# Mutating a minibinder against a DUF559 domain-containing protein

The target is a DUF559 domain-containing protein from unclassified Elusimicrobiota.

Target sequence (possibly one domain of the protein): MKEQEIQTYLDKRLKETAEWINNAVRSRFLALSQACDQSSPVERILLAEMLIGLPEEVAIIPQKDITGMGFPCIVDFLLVLPHTKKSVIVECDGERHQKDPRTIKDDKKRDRRLLLSGIPVLRFTTDEILYHAADVIHELRKARDLFDR

Starting minibinder: MSLEQILKQLEKNLKFLLKMLDSPFVQEQFISNSNKEIDKLFKDGLKLFEEFKDDLEEIEKNPELSEKIKKIIRKIIRILRKILDIIRKIRRNR

Modelled complex:
């Protein structure tokens, strides 16, 4: 096989493998995105930022029901850390969470109980996710470094 | 693109794919996904990567290729073998 024939063949395979990879990545994002709260676009934005900014070894589980951990609620995201297998909860706080006193009180109590059970909760506002995503991801990386020891 | 540039881009892309697929959480995500399009995706991938690996094993024997080029080809063959093992694992567990 002459070098030019090999080059033409490999260029074709580069395109074919890239397209397969693109389809696999798209399928993964779509499945995770479909598992997010469909009424909350900010959850999909945070999902995309986490998929870009966190290592693939960090599991990202949208809308995780944590009743099996003794808390009868669904969290926006559960992260499972690769070394320790510990969990970190990530919540997208909308305007209602910021303004409703009952929601604030319930969140604080649940977060304390989760922390005492070894599960930290990180809460980010819509504005932080939309306009300060790099800071959000930086804080998530810090949490990974602290809790995946 | 030169032959070397194409091979280096292939290596880069396939290393990324391997790193993603090697994650147990990514594997479980694909295994548990009920969408029938995932079956087609992995069937197509198995065929694509097996044919590519087999073709590269023949191309690597070409005496007109430099040892530098052959080293990159051998790296790609090793990466493809690992990718294929994971694809077969995902397919078996669906």
């Amino acid at each position: 096989m002459k070098e030019q024939e090999i080059q033409t063949y490999l260029d074709k395979r580069l395109k074919e493998t890239a397209e397969w990879i693109n389809n696999a990545v798209r399928s993964r994002f779509l499945a995770l995105s479909q598992a997010c709260d469909q009424s909350s676009p900010v959850e999909r934005i945070l999902l995309a930022e986490m998929l870009i900014g966190l290592p693939e070894e960090v599991a990202i589980i949208p809308q995780k029901d944590i009743t099996g951990m003794g808390f009868p609620c669904i969290v926006d995201f559960l992260l499972v850390l690769p070394h320790t297998k510990k969990s970190v909860i990530v919540e997208c706080d909308g305007e209602r969470h910021q303004k409703d006193p009952r929601t604030i009180k319930d969140d604080k109590k649940r977060d304390r109980r989760l922390l005492l059970s070894g599960i930290p909760v990180l809460r980010f506002t819509t504005d932080e996710i939309l306009y300060h995503a790099a800071d959000v991801i930086h804080e998530l990386r810090k949490a990974r470094d602290l809790f995946d020891r | 693109m030169s032959l070397e540039q194409i091979l280096k881009q292939l290596e880069k892309n396939l290393k990324f794919l391997l790193k993603m697929l090697d994650s147990p959480f990514v594997q479980e995500q694909f295994i548990s996904n009920s969408n029938k399009e995932i079956d087609k995706l992995f069937k197509d991938g198995l065929k694509l990567f097996e044919e590519f690996k087999d073709d590269l094993e023949e191309i690597e024997k070409n005496p007109e290729l430099s040892e530098k080029i052959k080293k990159i080809i051998r790296k790609i063959i090793r990466i493809l073998r690992k990718i294929l093992d994971i694809i077969r694992k995902i397919r078996r567990n669906r």

Every structure and effect on binding described here is a computed prediction, presumably a reasonable guess but not a measurement.

## 1. Leu14Phe + Leu41Phe

Leu14, in the binder's first helix, only grazes target Thr17. Leu41, in its third helix, rests against target Trp20, Asn23 and Ala24, and its backbone hydrogen-bonds to that tryptophan.

Predicted affinity is about unchanged, so the starting design remains the incumbent, the best design so far. Phe14 reaches target Thr17 and Ile21, and Phe41 keeps the leucine's contacts. Other binder residues lose packing against target Leu10, Arg13 and Thr17, which may cancel any gain.

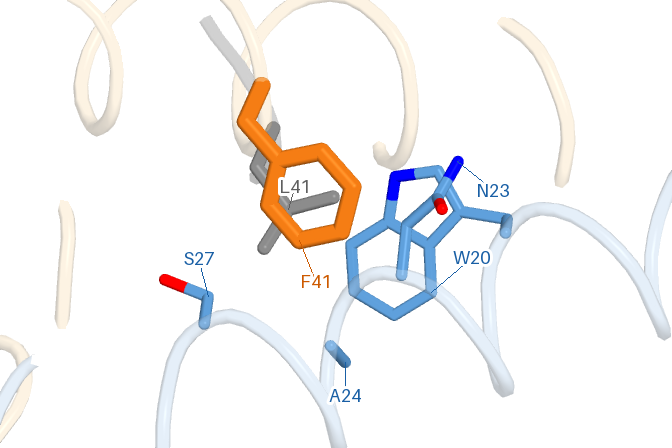
Leu41Phe beside target Trp20, Asn23, Ala24 and Ser27, with the old side chain gray, the new one orange and target residues blue. Only one of the repeated predictions is pictured each time, with dashes for its possible hydrogen bonds; only those that persist from model to model count as bonds in the text.

## 2. Met1His

The binder's first residue hydrogen-bonds through its backbone to target Gln7. The variant is predicted to bind about as well as the incumbent and is set aside. Histidine makes the same bond, which needs no particular side chain.

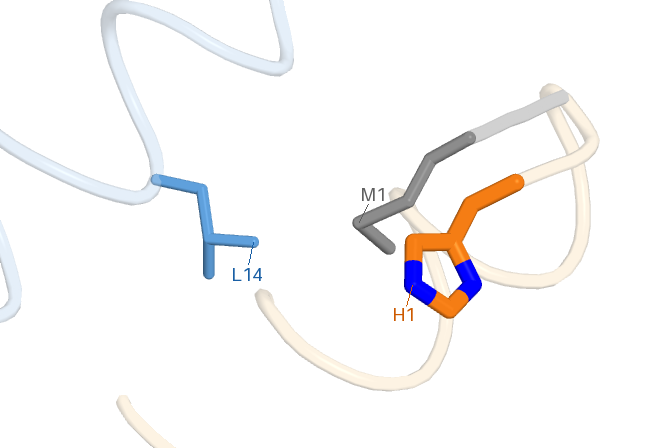
Met1His, shown with target Leu14.

## 3. Leu65Phe

Leu65 sits in a binder loop against target Ile6. Predicted affinity holds steady, and leucine stays. The ring keeps that contact and adds target Glu3, but extra surface here seems to be worth little.

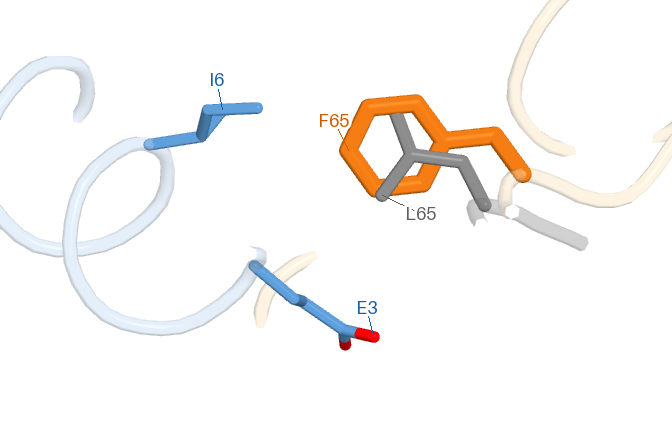
Leu65Phe with target Glu3 and Ile6.

## 4. Ser23Asn + Val26Asn

Ser23, in the loop after the binder's first helix, hydrogen-bonds to the backbone of target Glu56. Val26, in the second helix, leans on target Arg28.

Predicted affinity increases, making this variant the incumbent. Asn23 bonds to the backbone of target Glu57, while Asn26 bonds to target Arg28 and the Glu56 backbone. Binder Gln29 leaves target Arg28 for the backbone of target Ile60, and binder Phe16 and Phe30 gain packing on target Glu56 and Arg28, respectively. Amides are good partners for exposed backbone, which may explain the gain, though neither mutation can be credited alone.

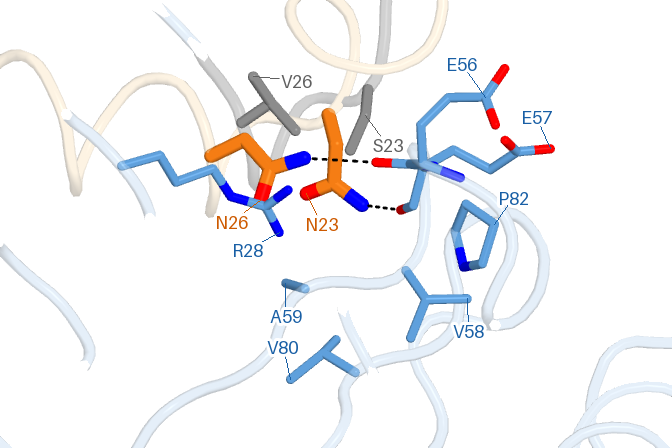
Ser23Asn + Val26Asn among target Arg28, Glu56, Glu57 and Ala59.

## 5. Lys19Arg

In the binder's first helix, Lys19 lies against target Glu56. With arginine, the design is predicted to bind much as before, and the incumbent stands. Arg19 forms salt bridges with target Glu56 and Glu57, and binder Asn26 picks up target Ala59. Competition from water may limit what the charge pairs add.

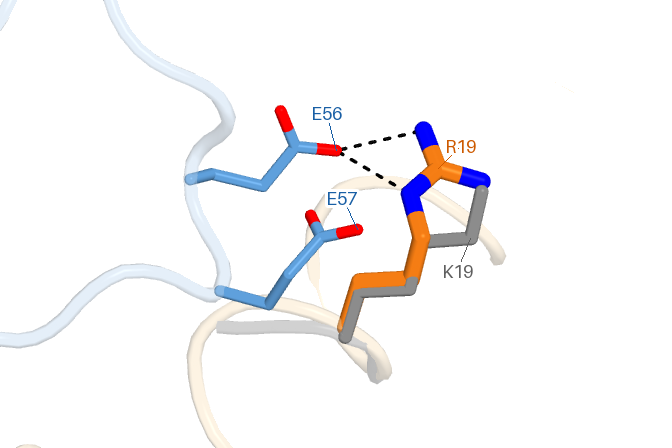
Lys19Arg next to target Glu56 and Glu57.

## 6. Glu64Arg

Binder loop residue Glu64 only brushes target Met1, Lys2 and Glu3. Reversing its charge leaves predicted affinity essentially level, so the mutation is dropped. Arg64 likewise skims target Met1 and Lys2, probably too loosely for charge to matter.

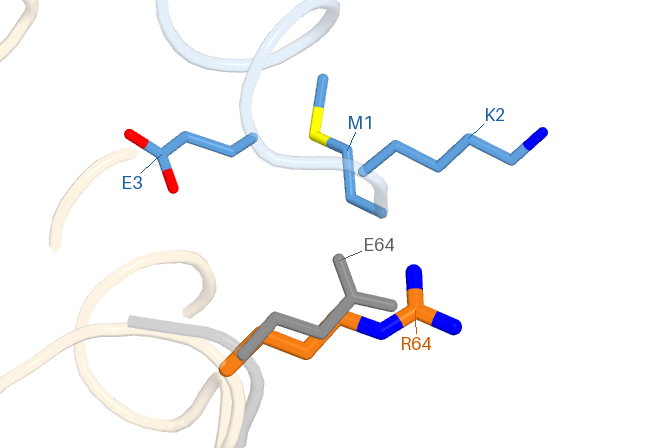
Glu64Arg near target Met1, Lys2 and Glu3.

## 7. Lys19Arg + Phe25Ile + Phe30Tyr

Binder Lys19 touches target Glu56. In the second helix, Phe25 covers the target's strand residues Ala59, Ile61 and Val80, and Phe30 meets target Arg28.

This variant is predicted to bind better, and all three mutations carry forward. Arg19 again pairs with target Glu56 and Glu57, Ile25 covers the same hydrophobic patch, and Tyr30 adds a hydrogen bond to the backbone of target Ala24. Since Lys19Arg alone makes little difference, the new hydroxyl or the isoleucine's fit may be responsible, but the mutations could also act together.

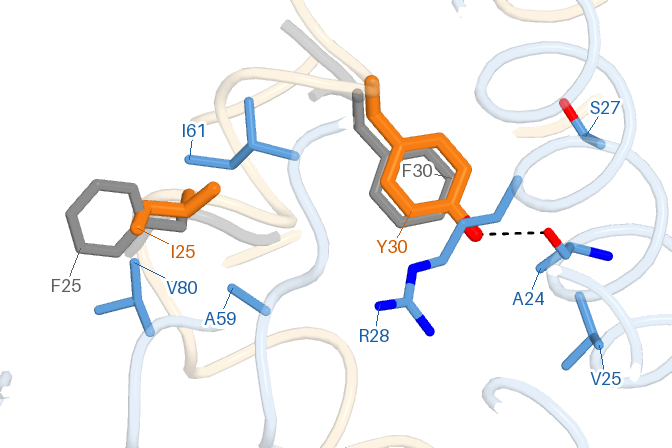
Phe25Ile + Phe30Tyr with target Ala24, Arg28, Ala59, Ile61 and Val80.

## 8. Met20Ile + Gln29Lys

Met20, in the binder's first helix, contacts target Val25 and Glu56. Gln29, in the second, touches target Leu32 and bonds to the backbone of target Ile60.

Predicted affinity decreases sharply, and the pair is discarded. Ile20 hardly reaches the target, and Lys29 keeps the packing but loses the backbone bond. Target Glu56 also loses packing from binder Arg19 and its bond to binder Asn26. Isoleucine's shorter reach and the missing amide are both plausible causes.

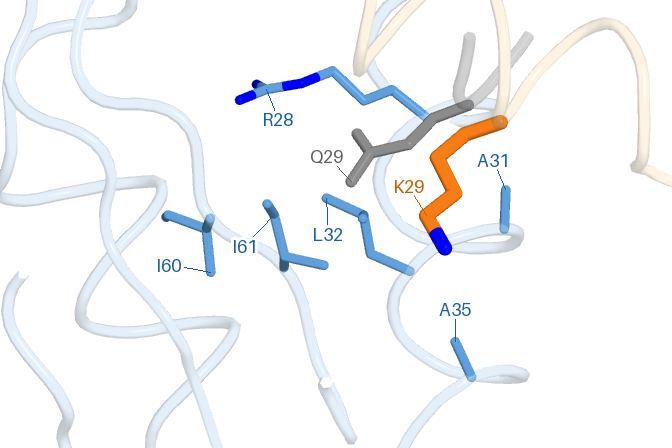
Gln29Lys amid target Arg28, Leu32, Ile60 and Ile61.

## 9. Asp55Glu

From the binder's third helix, Asp55 packs against and hydrogen-bonds to target Tyr9, and forms a salt bridge with target Arg13. There is no real change in predicted affinity, so aspartate remains. Glu55 reproduces these interactions, suggesting that either length of acidic side chain serves.

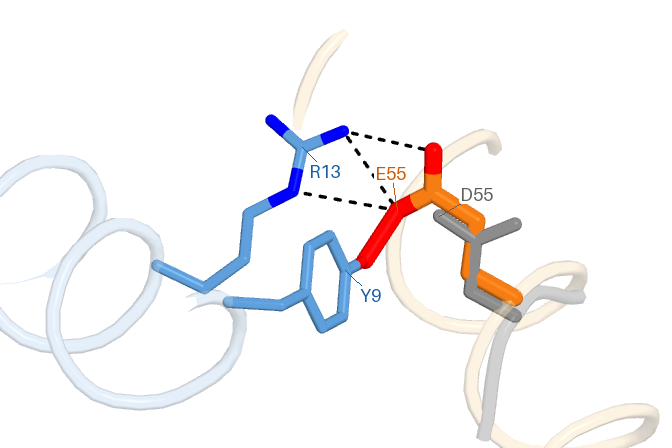
Asp55Glu alongside target Tyr9 and Arg13.

## 10. Asn26Ile

Binder Asn26 hydrogen-bonds to target Arg28 and to the backbone of target Glu56.

The isoleucine variant is predicted to bind better and becomes the incumbent. Ile26 trades those bonds for packing against target Arg28 and Ala59. Meanwhile, binder Arg19 loses its salt bridge to target Glu57, and binder Tyr30 its contact with target Arg28. A nonpolar group between alanine and the arginine's aliphatic stem seems to outweigh these losses, perhaps because an amide must shed water to sit there.

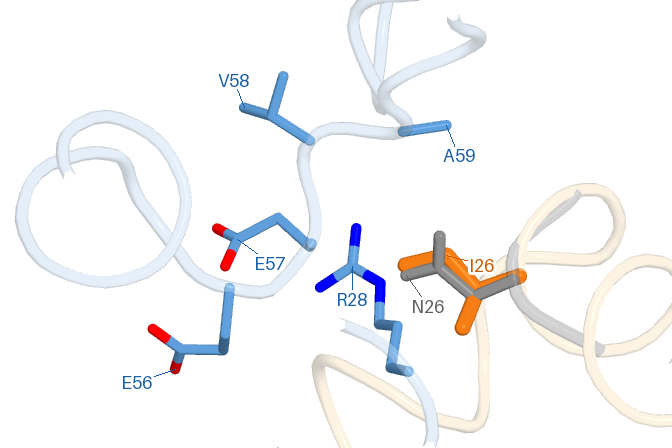
Asn26Ile with target Arg28, Glu56 and Ala59.

## 11. Phe16Val + Ile38Val + Glu51Gly

In the binder's first helix, Phe16 spans target Ile21, Val25 and Glu56. In the third, Ile38 grazes target Ser27 and Glu51 forms a salt bridge with target Arg13.

Predicted affinity stays about the same, and so the incumbent is kept. Val16 retains only target Glu56, Val38 remains peripheral, and Gly51 gives up the salt bridge. Binder Met20 also leaves target Val25, while binder Arg19 regains its bridge to target Glu57. The contacts do not explain why so much loss is tolerated.

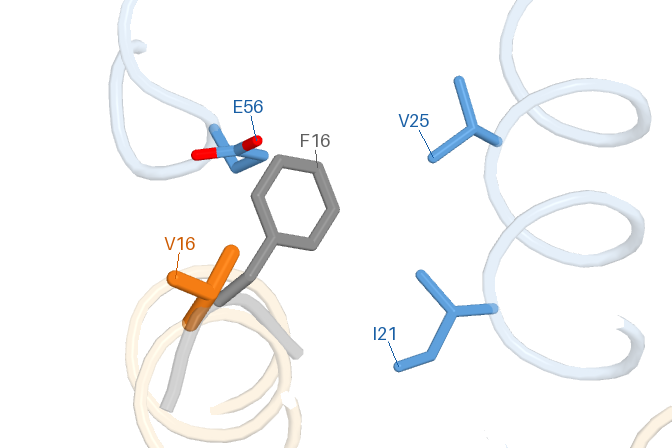
Phe16Val beside target Ile21, Val25 and Glu56.

## 12. Asn23Asp

Binder Asn23 hydrogen-bonds from its loop to the backbone of target Glu57.

With aspartate, the design is predicted to bind far worse, and asparagine stays. Asp23 makes only glancing contact with target Glu57 and Ala59. Although similar in shape, it cannot donate a side-chain hydrogen bond, and it brings negative charge toward the target's acidic loop. Both effects probably hurt, and a restored salt bridge from binder Arg19 to target Glu57 does not compensate.

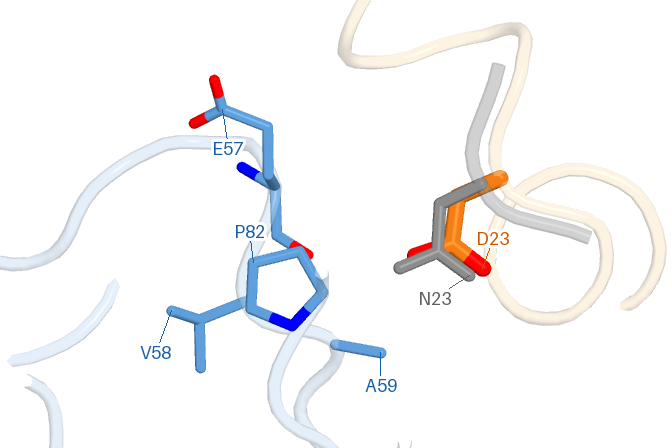
Asn23Asp near target Glu57, Val58, Ala59 and Pro82.

## 13. Leu48Val

Leu48, in the binder's third helix, nestles among target Arg13, Glu16, Thr17 and Trp20. The variant is predicted to bind about equally well and is not adopted. Val48 keeps only target Glu16, so the leucine may contribute less than its broad contacts suggest.

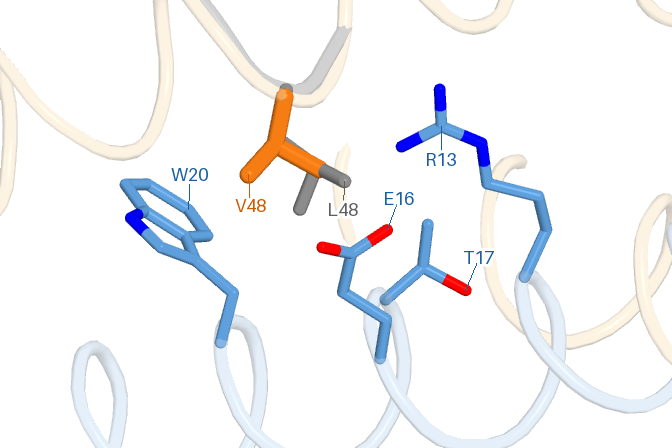
Leu48Val with target Arg13, Glu16, Thr17 and Trp20.

## 14. Met1Leu + Phe49Asn

The backbone of binder Met1 bonds to target Gln7, and Phe49, in the third helix, lies against target Thr17 and Trp20.

Predicted affinity hardly moves, and neither mutation is kept. Leu1 preserves the bond, Asn49 has no lasting target contact, and binder Leu48 slips off target Arg13. Other binder residues still cover target Trp20, possibly cushioning the loss of the ring.

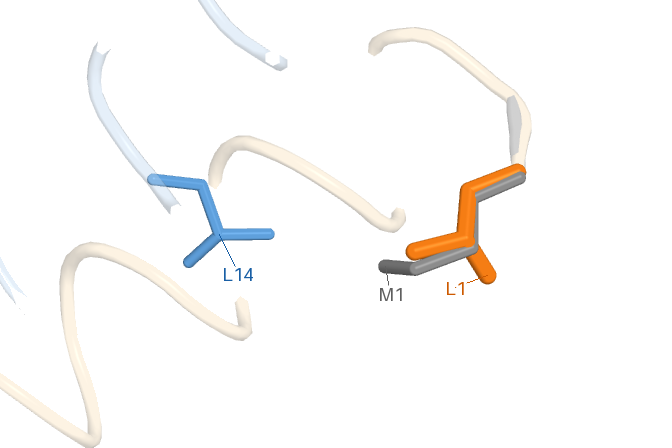
Met1Leu, shown with target Leu14.

## 15. Met20Tyr + Ile38His

Binder Met20 rests on target Val25 and Glu56, while Ile38 scarcely reaches target Ser27.

A large decrease in predicted affinity leaves the incumbent in place. Tyr20 contacts target Val25 and Arg28, and His38 hydrogen-bonds to target Ser27. Binder Gln29 and Tyr30 gain contacts too, but Phe16, Arg19 and Ile26 lose packing on target Val25, Glu57 and Ala59, respectively. The bulky tyrosine may displace its neighbors, although the histidine could share the blame.

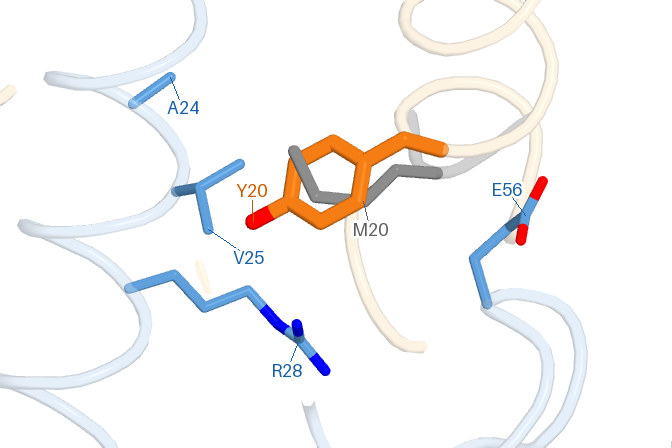
Met20Tyr among target Ala24, Val25, Arg28 and Glu56.

## 16. Leu17Met + Asn23Leu + Phe42Tyr

Leu17, in the binder's first helix, touches target Trp20 and Ile21. Asn23 bonds to the backbone of target Glu57, and Phe42, in the third helix, meets target Trp20.

This combination is predicted to bind much worse and is dropped. Met17 adds target Ala24 and Tyr42 keeps its contact, but Leu23 lies against target Glu57 without the hydrogen bond. Binder Arg19 and Met20 lose packing on target Glu56, as Ile25 does on target Val80. Given variant 12, position 23 is the likeliest cause, though it is not isolated here.

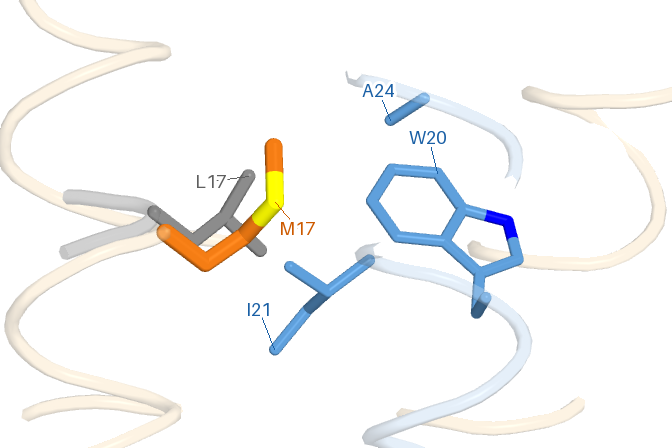
Leu17Met next to target Trp20, Ile21 and Ala24.

## 17. Phe52Tyr

Phe52, in the binder's third helix, sits against target Tyr9, Leu10, Arg13 and Thr17. Adding a hydroxyl has little effect on predicted affinity, and phenylalanine stays. Tyr52 retains target Leu10 and Arg13. Binder Leu48 loses target Thr17 and Trp20 while binder Leu14 gains that threonine, suggesting a surface that tolerates some repacking.

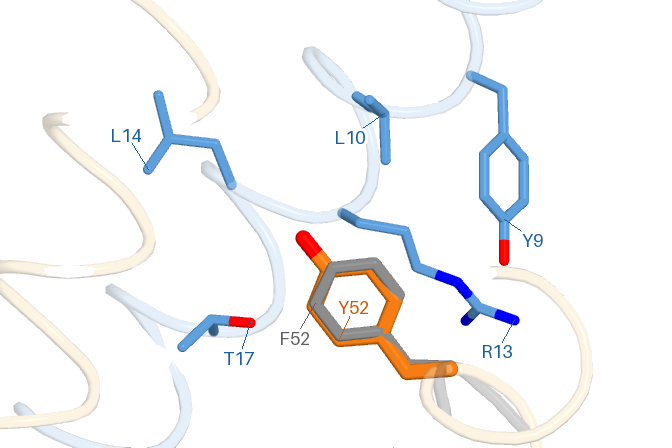
Phe52Tyr with target Tyr9, Leu10, Arg13 and Thr17.

## 18. Asn23Lys

In the incumbent, the amide of Asn23 bonds to the backbone of target Glu57.

Predicted affinity decreases steeply, so lysine is rejected. Lys23 lies along target Glu56 and Glu57 without a salt bridge or the backbone bond. Binder Arg19 swaps packing on target Glu57 for a salt bridge, and binder Met20 and Ile25 lose target Glu56 and Val80, respectively. Complementary charge apparently cannot replace a short, well-placed hydrogen bond donor.

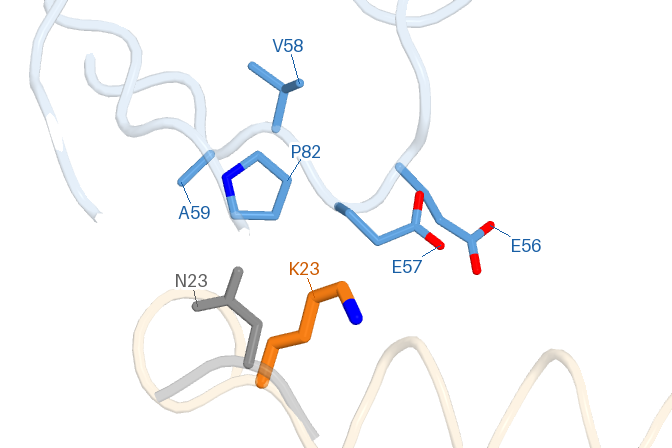
Asn23Lys beside target Glu56, Glu57, Ala59 and Pro82.

## The resulting design

The best design is variant 10, which carries Lys19Arg + Ser23Asn + Phe25Ile + Val26Ile + Phe30Tyr. It is predicted to bind far better than the starting design, and its interface is modelled with confidence.

Final sequence: MSLEQILKQLEKNLKFLLRMLDNPIIQEQYISNSNKEIDKLFKDGLKLFEEFKDDLEEIEKNPELSEKIKKIIRKIIRILRKILDIIRKIRRNR

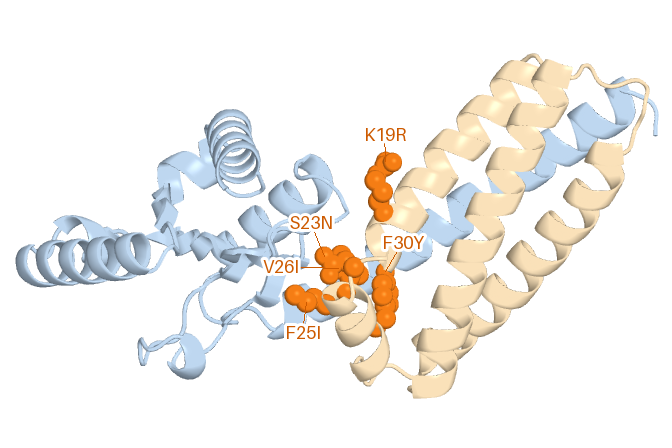
The final complex, with the target pale blue, the binder pale orange and side chains that differ from the start as orange spheres.

## What this target wants from a binder

The predictions favor a broad hydrophobic face against the target's helical Ile6, Leu10, Leu14, Trp20 and Ile21, supplied by binder residues such as Ile6, Leu10, Leu17, Leu41 and Phe52. Beside it, either acidic residue at binder position 55 pairs with target Tyr9 and Arg13. This region tolerates several substitutions, but none improves predicted affinity.

The predicted gains come from binder positions 19 to 30, which face target Arg28, the Glu56–Glu57 loop and the adjoining strands. Here the predictions favor hydrogen bonds to the target's backbone, most clearly from binder Asn23 and possibly from Gln29 and Tyr30. They also favor nonpolar isoleucine over asparagine at position 26. Binder Arg19 and Ile25 suit the acidic loop and hydrophobic strands, though their benefit appears only in combination with Tyr30.

The changes to avoid are acidic or basic residues at binder position 23, and probably leucine too. Flexible Met20 and the Gln29 amide also look worth keeping, although their replacements come only alongside other mutations. Across these predictions, added bulk or an extra salt bridge offers less than preserving the fit around the target's acidic loop.